Scientist: How does a binder hold a surface that mixes acidic, basic and greasy side chains? The target is an actinomycete ferric uptake regulator of the Fur family, and the binder is a 77-residue helical minibinder.

Target: MKRMTKQRQAIWELLRTEKNFLSAQEVHDLLDQSGESIGLATVYRNLQALANNGSVDVLRLEKSETQLFRYCAENVHHHHIVCRSCGKTVEISGAGIEEWADGIADEHGFTRVSHSFEIFGLCSECTLNENE

Starting binder: PTEDEREFARIALEAMEAGYSERELFELWARFLEERGLPPASRRSFRRIQRILARDFPRARQRWLELAAAREEAAEQ

A model of the two together, with the target as the first chain:
């Protein structure tokens, strides 16, 4: 990920500045407001490329299936718990998971490892609504 | 959204499922407004339509986007 097209760079910089999960539509809208005329499908393809090389985190909402994208610092691992009904997302600390993953990598001689970990469930609000 | 926007969103849902491009959706929005004597379509009004589609029909919009991206990928081969 050392070289990027100008369009991909603009998308990456936007995500780095916003620091929130954004859909392709939201990225497209923000770029358009700043004067960047990049088609929605092109925005989506670039977000996928950034996700494939680890530059952004991707979260797919369970019910809507919408993909959301967020800047991923090279040395930061992100874990989320996601409400599958409303999409509420909370970043969680994975210190124990990190240690376990690091241990596995060390045991097998791997370096520069990465991982992702998501928990899907119902937030308290959605649980109450379903149980009445 | 306005009643006109809600009505168009349902039309646009069917158009997305039929494989309309984003340009074709804009043209459909412009025709919808013209037929009803409403102000002409603009980039701003269409962005509002796009946001409504993403909000109200998120699964269909995501699938449409995936198909649009796949078509662009295939066309480059």
């Amino acid at each position: 990920m050392k070289r990027m097209t100008k369009q991909r760079q603009a998308i990456w910089e936007l995500l780095r500045t916003e620091k929130n999960f954004l859909s392709a539509q939201e990225v497209h809208d923000l770029l358009d407001q700043s004067g960047e005329s990049i088609g929605l499908a092109t925005v989506y393809r670039n977000l996928q490329a950034l996700a494939n090389n680890g530059s952004v985190d991707v979260l797919r909402l369970e019910k809507s299936e919408t993909q959301l994208f967020r800047y991923c610092a090279e040395n930061v691992h992100h874990h989320h718990i996601v409400c599958r009904s409303c999409g509420k997302t909370v970043e969680i600390s994975g210190a124990g998971i990190e240690e376990w993953a690091d241990g596995i990598a060390d045991e097998h001689g791997f370096t520069r490892v990465s991982h992702s970990f998501e928990i899907f469930g119902l937030c308290s609000e959605c649980t109450l609504n379903e149980n009445e | 959204p306005t009643e006109d926007e809600r009505e168009f969103a349902r039309i646009a849902l069917e158009a997305m499922e039929a494989g309309y491009s984003e340009r074709e959706l804009f043209e459909l929005w412009a025709r919808f407004l013209e037929e009803r004597g409403l102000p002409p379509a603009s980039r701003r009004s269409f962005r509002r339509i796009q946001r409504i589609l993403a909000r109200d029909f998120p699964r269909a919009r995501q699938r449409w986007l995936e198909l649009a991206a796949a078509r662009e990928e295939a066309a480059e081969q």

Colleague: Initially, arginines on binder helix 3 meet target Asp29 and Asp32, while helix 4 lies across target Leu40, Tyr44 and Arg45. All structures and binding effects here are computed, not measured.

Scientist: Take leucine in place of Glu22, which grazes target Leu40 from helix 2, and tyrosine in place of Gln62, which hydrogen-bonds to target Tyr44 and Gln67 from helix 4. Is this mutant worth synthesizing for tighter binding?

Colleague: No, it is predicted to bind far worse. No reliable pose emerges. Either substitution could remove a useful polar group.

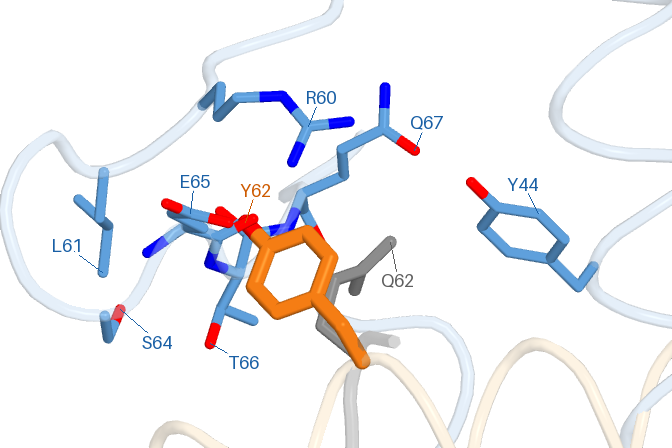
Tyrosine (orange) in place of Gln62 (gray), overlaid on the starting pose, with target residues including Tyr44 and Gln67 in blue. These views use one predicted model apiece and draw its polar contacts as dashes; the description keeps to bonds found in a majority of the models.

Scientist: Leu65 on helix 4 rests against target Leu40 and Tyr44. Could methionine in its place cost some grip?

Colleague: Yes, the predicted grip loosens greatly, leaving the placement uncertain. Both residues are hydrophobic, so leucine's shape probably matters.

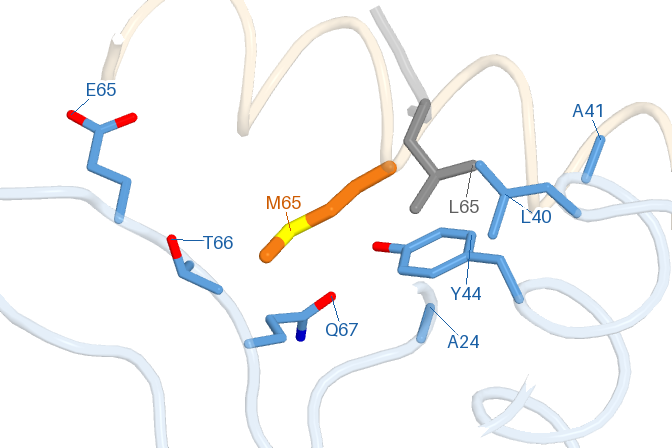
Methionine in place of Leu65, overlaid on the starting pose near target Leu40 and Tyr44.

Scientist: On helix 4, Arg59 touches target Ser64 and pairs with Glu65, while Glu66 touches target Tyr44 and pairs with Arg60. Does lysine in place of Arg59, with arginine in place of Glu66, weaken or strengthen association?

Colleague: It weakens the modelled association. Both salt bridges disappear, Lys59 only skims the target, and Arg66 sits near target Arg60, suggesting repulsion. Binder Gln62 also loses its hydrogen bond to the target backbone.

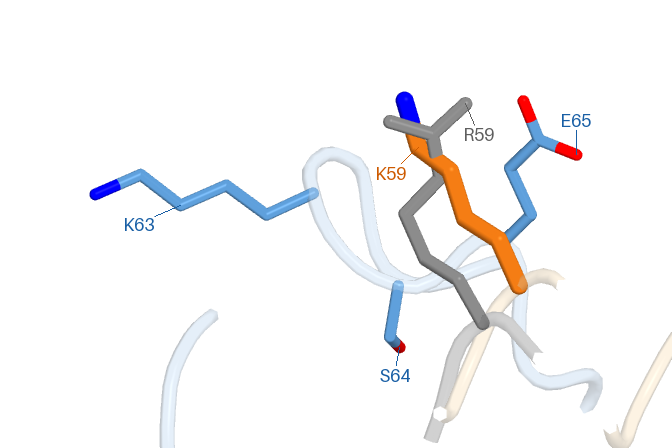
Lysine in place of Arg59, near target Lys63, Ser64 and Glu65.

Scientist: Arg51 on helix 3 forms a salt bridge with target Asp29. With histidine in its place, is binding tighter?

Colleague: Yes, it is predicted to be tighter, making this the current lead. His51 hydrogen-bonds to that aspartate instead, though this exchange doesn't obviously explain the gain.

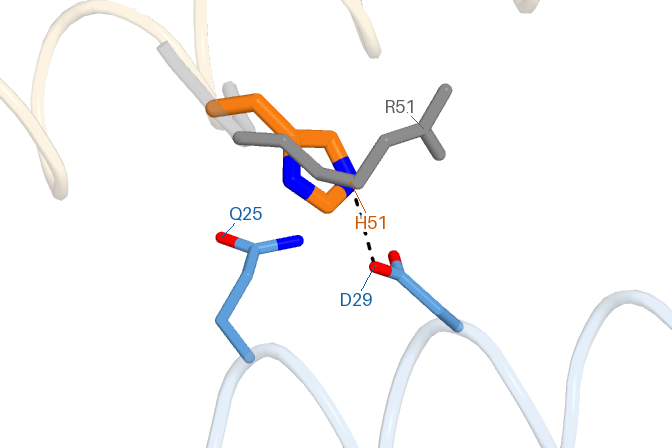
Histidine in place of Arg51, near target Gln25 and Asp29.

Scientist: Ala54 on helix 3 has no consistent target contact. True or false: tyrosine in its place weakens binding.

Colleague: True, predicted binding is far weaker, with no dependable pose. The large ring may not fit among its present neighbours.

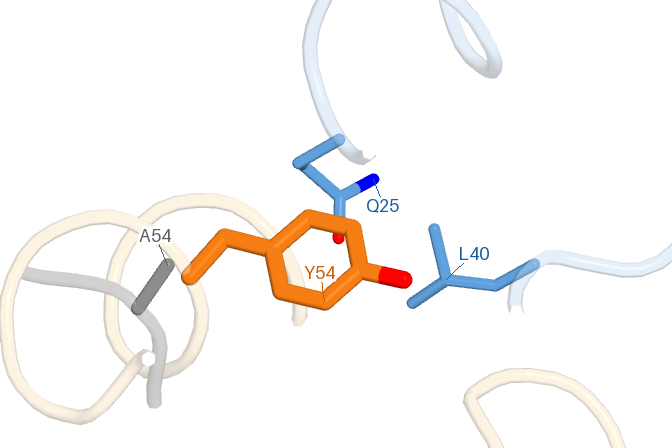
Tyrosine in place of Ala54, overlaid on the lead's pose near target Gln25 and Leu40.

Scientist: On helix 4, consider threonine in place of Pro58, which rests on target Ser64, and valine in place of Trp64, which brushes target Leu40. Is that worth making?

Colleague: No, expect much weaker binding. The complex is uncertain. Proline may set the helix's start and tryptophan may support the fold, but their effects aren't separated.

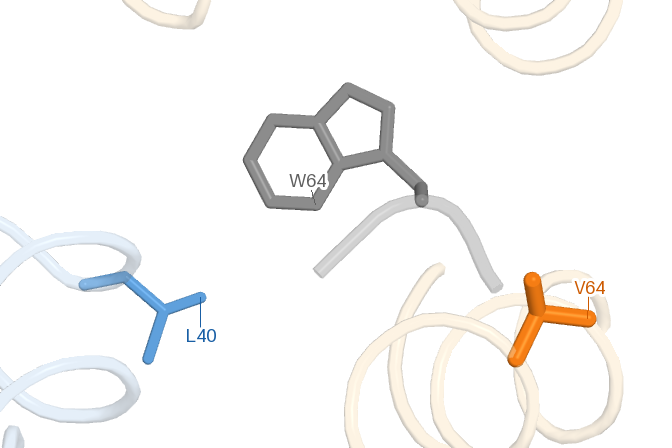
Valine in place of Trp64, overlaid on the lead's pose near target Leu40.

Scientist: Gln62 bonds to target Tyr44 and Gln67. Farther along helix 4, Glu72 touches target Ala41, hydrogen-bonds to Thr42 and pairs with Arg45. Could asparagine in place of Gln62, with methionine in place of Glu72, loosen the grip?

Colleague: Yes, the computed grip loosens sharply, without a trustworthy pose. Asparagine may fall short of glutamine's partners, and methionine cannot form a salt bridge.

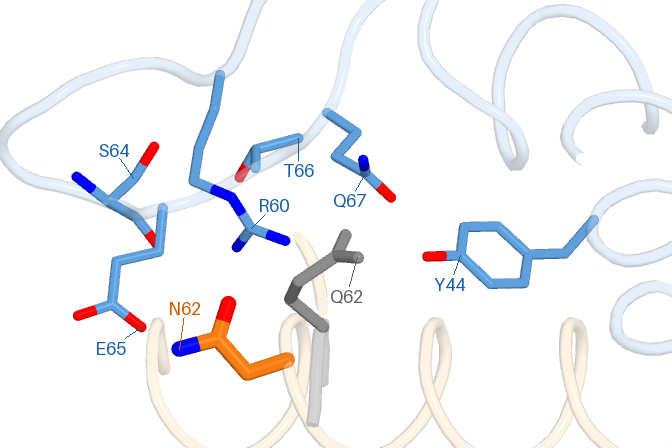
Asparagine in place of Gln62, overlaid on the lead's pose near target Tyr44 and Gln67.

Scientist: What about isoleucine in place of both Pro58, against target Ser64, and Leu65, against target Leu40 and Tyr44? Weaker or stronger association?

Colleague: Far weaker in the prediction, with no settled placement. Isoleucine branches close to the backbone, which could disturb packing at either position.

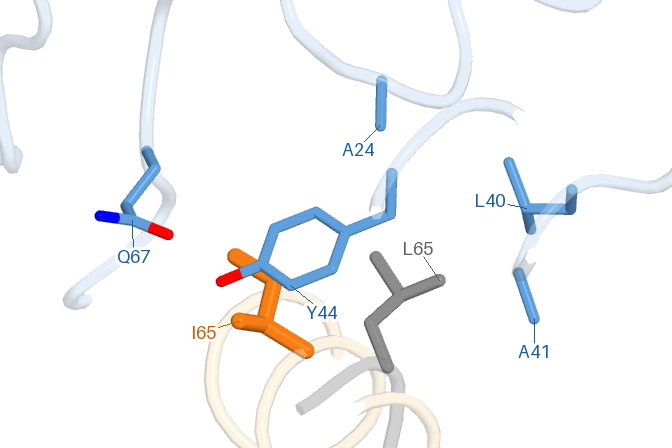
Isoleucine in place of Leu65, overlaid on the lead's pose near target Leu40 and Tyr44.

Scientist: Now take arginine in place of His51, which bonds to target Asp29, and glutamine in place of Arg61, which grazes target Gln25 and Leu40 from helix 4. Does this bind more tightly than the current lead?

Colleague: Yes, it is predicted to, and both substitutions carry forward. Arg51 regains its salt bridge and touches target Gln25, to which Gln61 hydrogen-bonds. Binder Glu22 settles against target Gly39 and Leu40, while binder Arg47 leaves target Asp29. Only Gln61 now differs from the start, so it accounts for the net gain, perhaps by allowing closer seating.

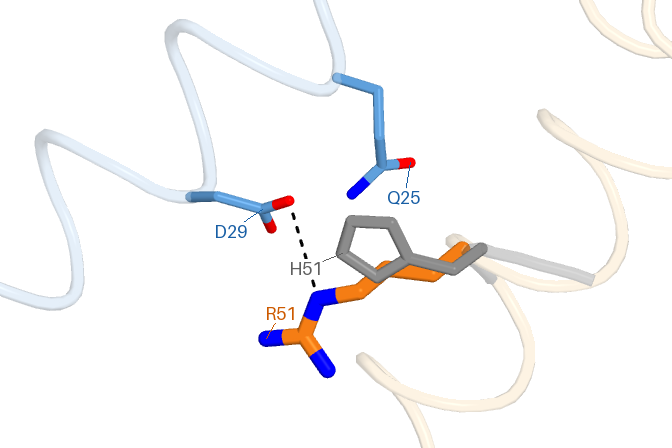
Arginine in place of His51, near target Gln25 and Asp29.

Scientist: Arg47 on helix 3 contacts target His28 and pairs with Asp32. True or false: glutamate in its place weakens binding.

Colleague: True, modelled binding is weaker. Glu47 still touches the histidine, but puts negative charge beside target Asp32, probably turning attraction into repulsion.

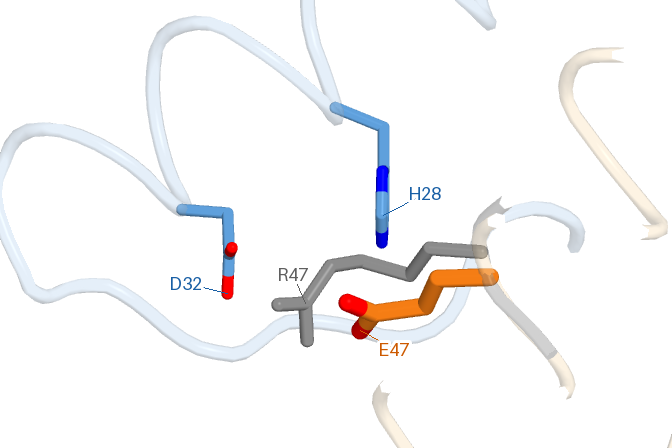
Glutamate in place of Arg47, near target His28 and Asp32.

Scientist: Consider asparagine in place of Gln62, the partner of target Tyr44 and Gln67, with aspartate in place of Glu76, which pairs with target Arg45 from helix 4's end. Worth synthesizing?

Colleague: No, binding is expected to be far worse, and no convincing pose appears. Both side chains keep their chemistry but lose a carbon, suggesting that reach matters at one or both sites.

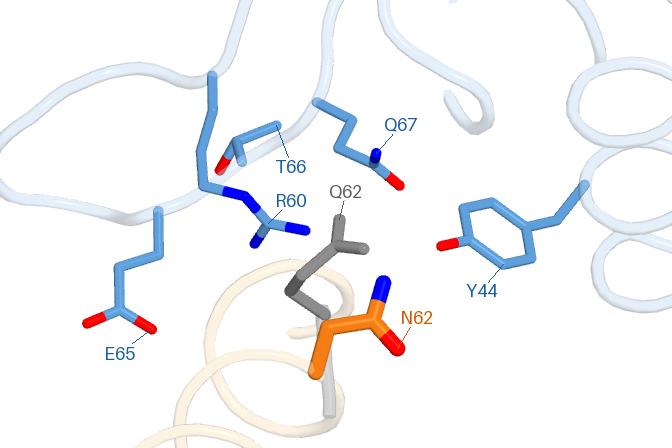
Asparagine in place of Gln62, overlaid on the lead's pose near target Tyr44, Thr66 and Gln67.

Scientist: Glu66 and Glu72 pair with target Arg60 and Arg45, respectively. Could arginine in place of Glu66, with proline in place of Glu72, cost some grip?

Colleague: Yes, much of the predicted grip goes, and the arrangement is unresolved. Arginine could repel target Arg60, while proline could disrupt helix 4.

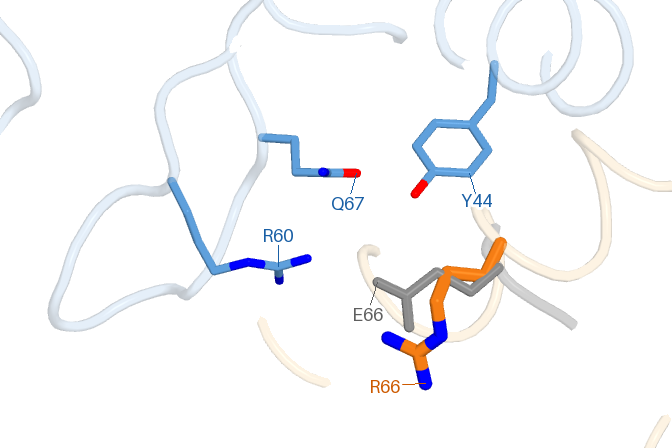
Arginine in place of Glu66, overlaid on the lead's pose near target Tyr44 and Arg60.

Scientist: Take alanine in place of Pro58, beside target Ser64, and phenylalanine in place of Glu72, which contacts target Ala41, Thr42 and Arg45. Does association weaken or strengthen?

Colleague: Computed association weakens greatly, with no reliable pose. Losing proline's rigidity or glutamate's polar contacts could be responsible.

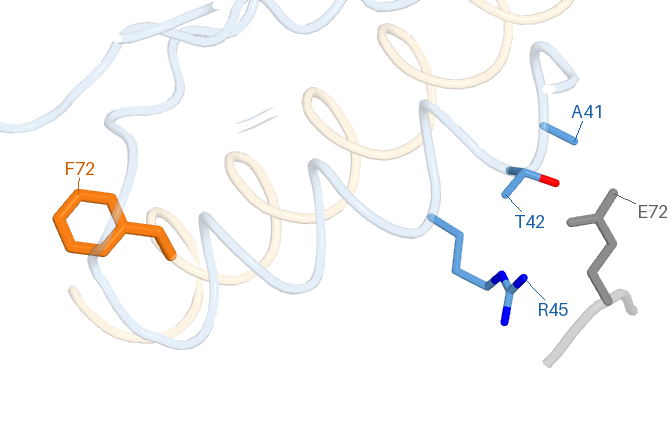
Phenylalanine in place of Glu72, overlaid on the lead's pose near target Ala41, Thr42 and Arg45.

Scientist: Glu22 now lies against target Gly39 and Leu40 and hydrogen-bonds to the backbone of target Leu40 and Ala41. Does glutamine in its place give tighter binding?

Colleague: No, predicted binding is far weaker. Gln22 merely brushes those residues. Its size is similar, so the charged carboxylate is probably a better partner for the backbone NH groups there.

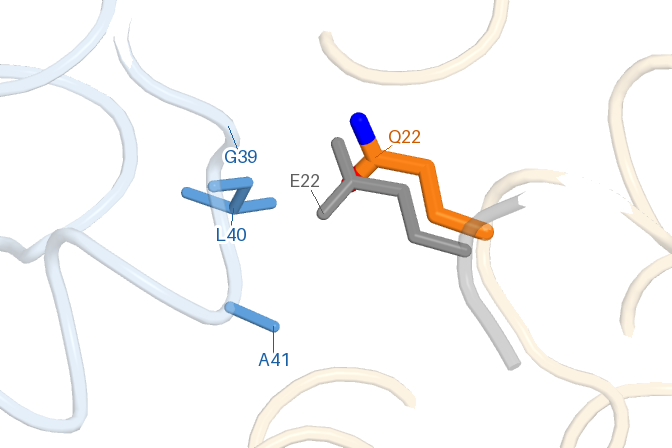
Glutamine in place of Glu22, near target Gly39, Leu40 and Ala41.

Scientist: Ala54 now touches target Gln25, and Ala68 on helix 4 grazes target Ala41. True or false: tyrosine in place of Ala54, with methionine in place of Ala68, weakens binding.

Colleague: False, it is predicted to bind more tightly and becomes the current lead. Tyr54 hydrogen-bonds to target Ser23 and lies against Gln25, and Met68 presses on target Ala41, although binder Glu72 loses its salt bridge. Tyrosine alone fared badly earlier, so Met68 or the changes at binder positions 51 and 61 may make the difference.

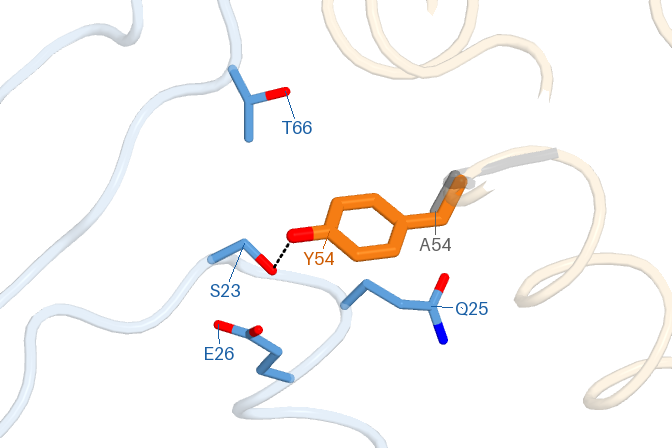
Tyrosine in place of Ala54, near target Ser23 and Gln25.

Scientist: In this lead, Leu65 still meets target Leu40 and Tyr44. Is a mutant with methionine in its place worth making?

Colleague: No, it is again predicted to bind far worse, without a credible pose. The preference for leucine holds in both backgrounds, probably reflecting a close fit.

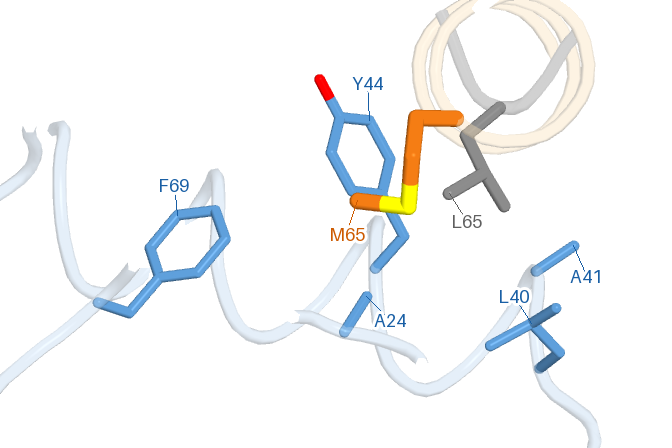
Methionine in place of Leu65, overlaid on the lead's pose near target Leu40, Tyr44 and Phe69.

Scientist: Which design is best overall?

Colleague: The one carrying Tyr54, Gln61 and Met68. Its predicted binding is far better than the starting binder's, and its interface is modelled with confidence.

Final binder: PTEDEREFARIALEAMEAGYSERELFELWARFLEERGLPPASRRSFRRIQRILYRDFPRAQQRWLELMAAREEAAEQ

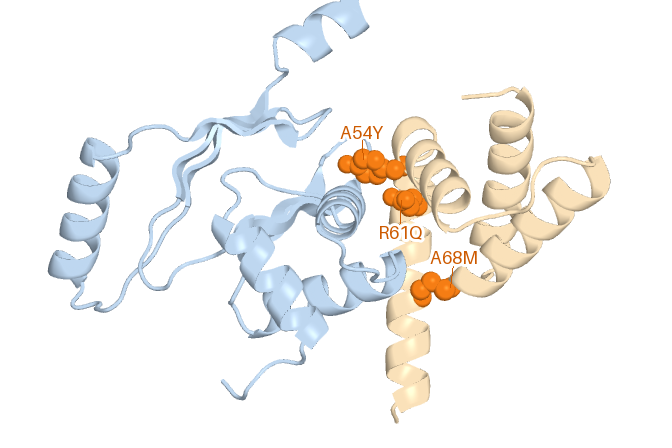
The final complex, with the target pale blue, the binder pale orange and side chains that differ from the start as orange spheres.

Scientist: What does this target want from a binder?

Colleague: The predictions favor leucine at binder position 65 against target Leu40 and Tyr44, and glutamate at 22 for the target backbone at Leu40 and Ala41. They also favor complementary charges: Arg47 facing target Asp32 and, less directly established, Arg59 facing target Glu65 and Glu66 facing target Arg60. Position 51 can meet target Asp29 with arginine or histidine.

Neutral Gln61 suits target Gln25, and in that setting Tyr54 and Met68 together extend the contact to target Ser23 and Ala41. Binder Pro58, Gln62 and Glu72 look worth keeping, for rigidity, hydrogen bonding and contact with target Arg45, respectively, though each changes only alongside another substitution.

The predictions argue against facing like charges, neutralizing Glu22 and reshaping Leu65, and more tentatively against shortening polar side chains or placing proline within helix 4.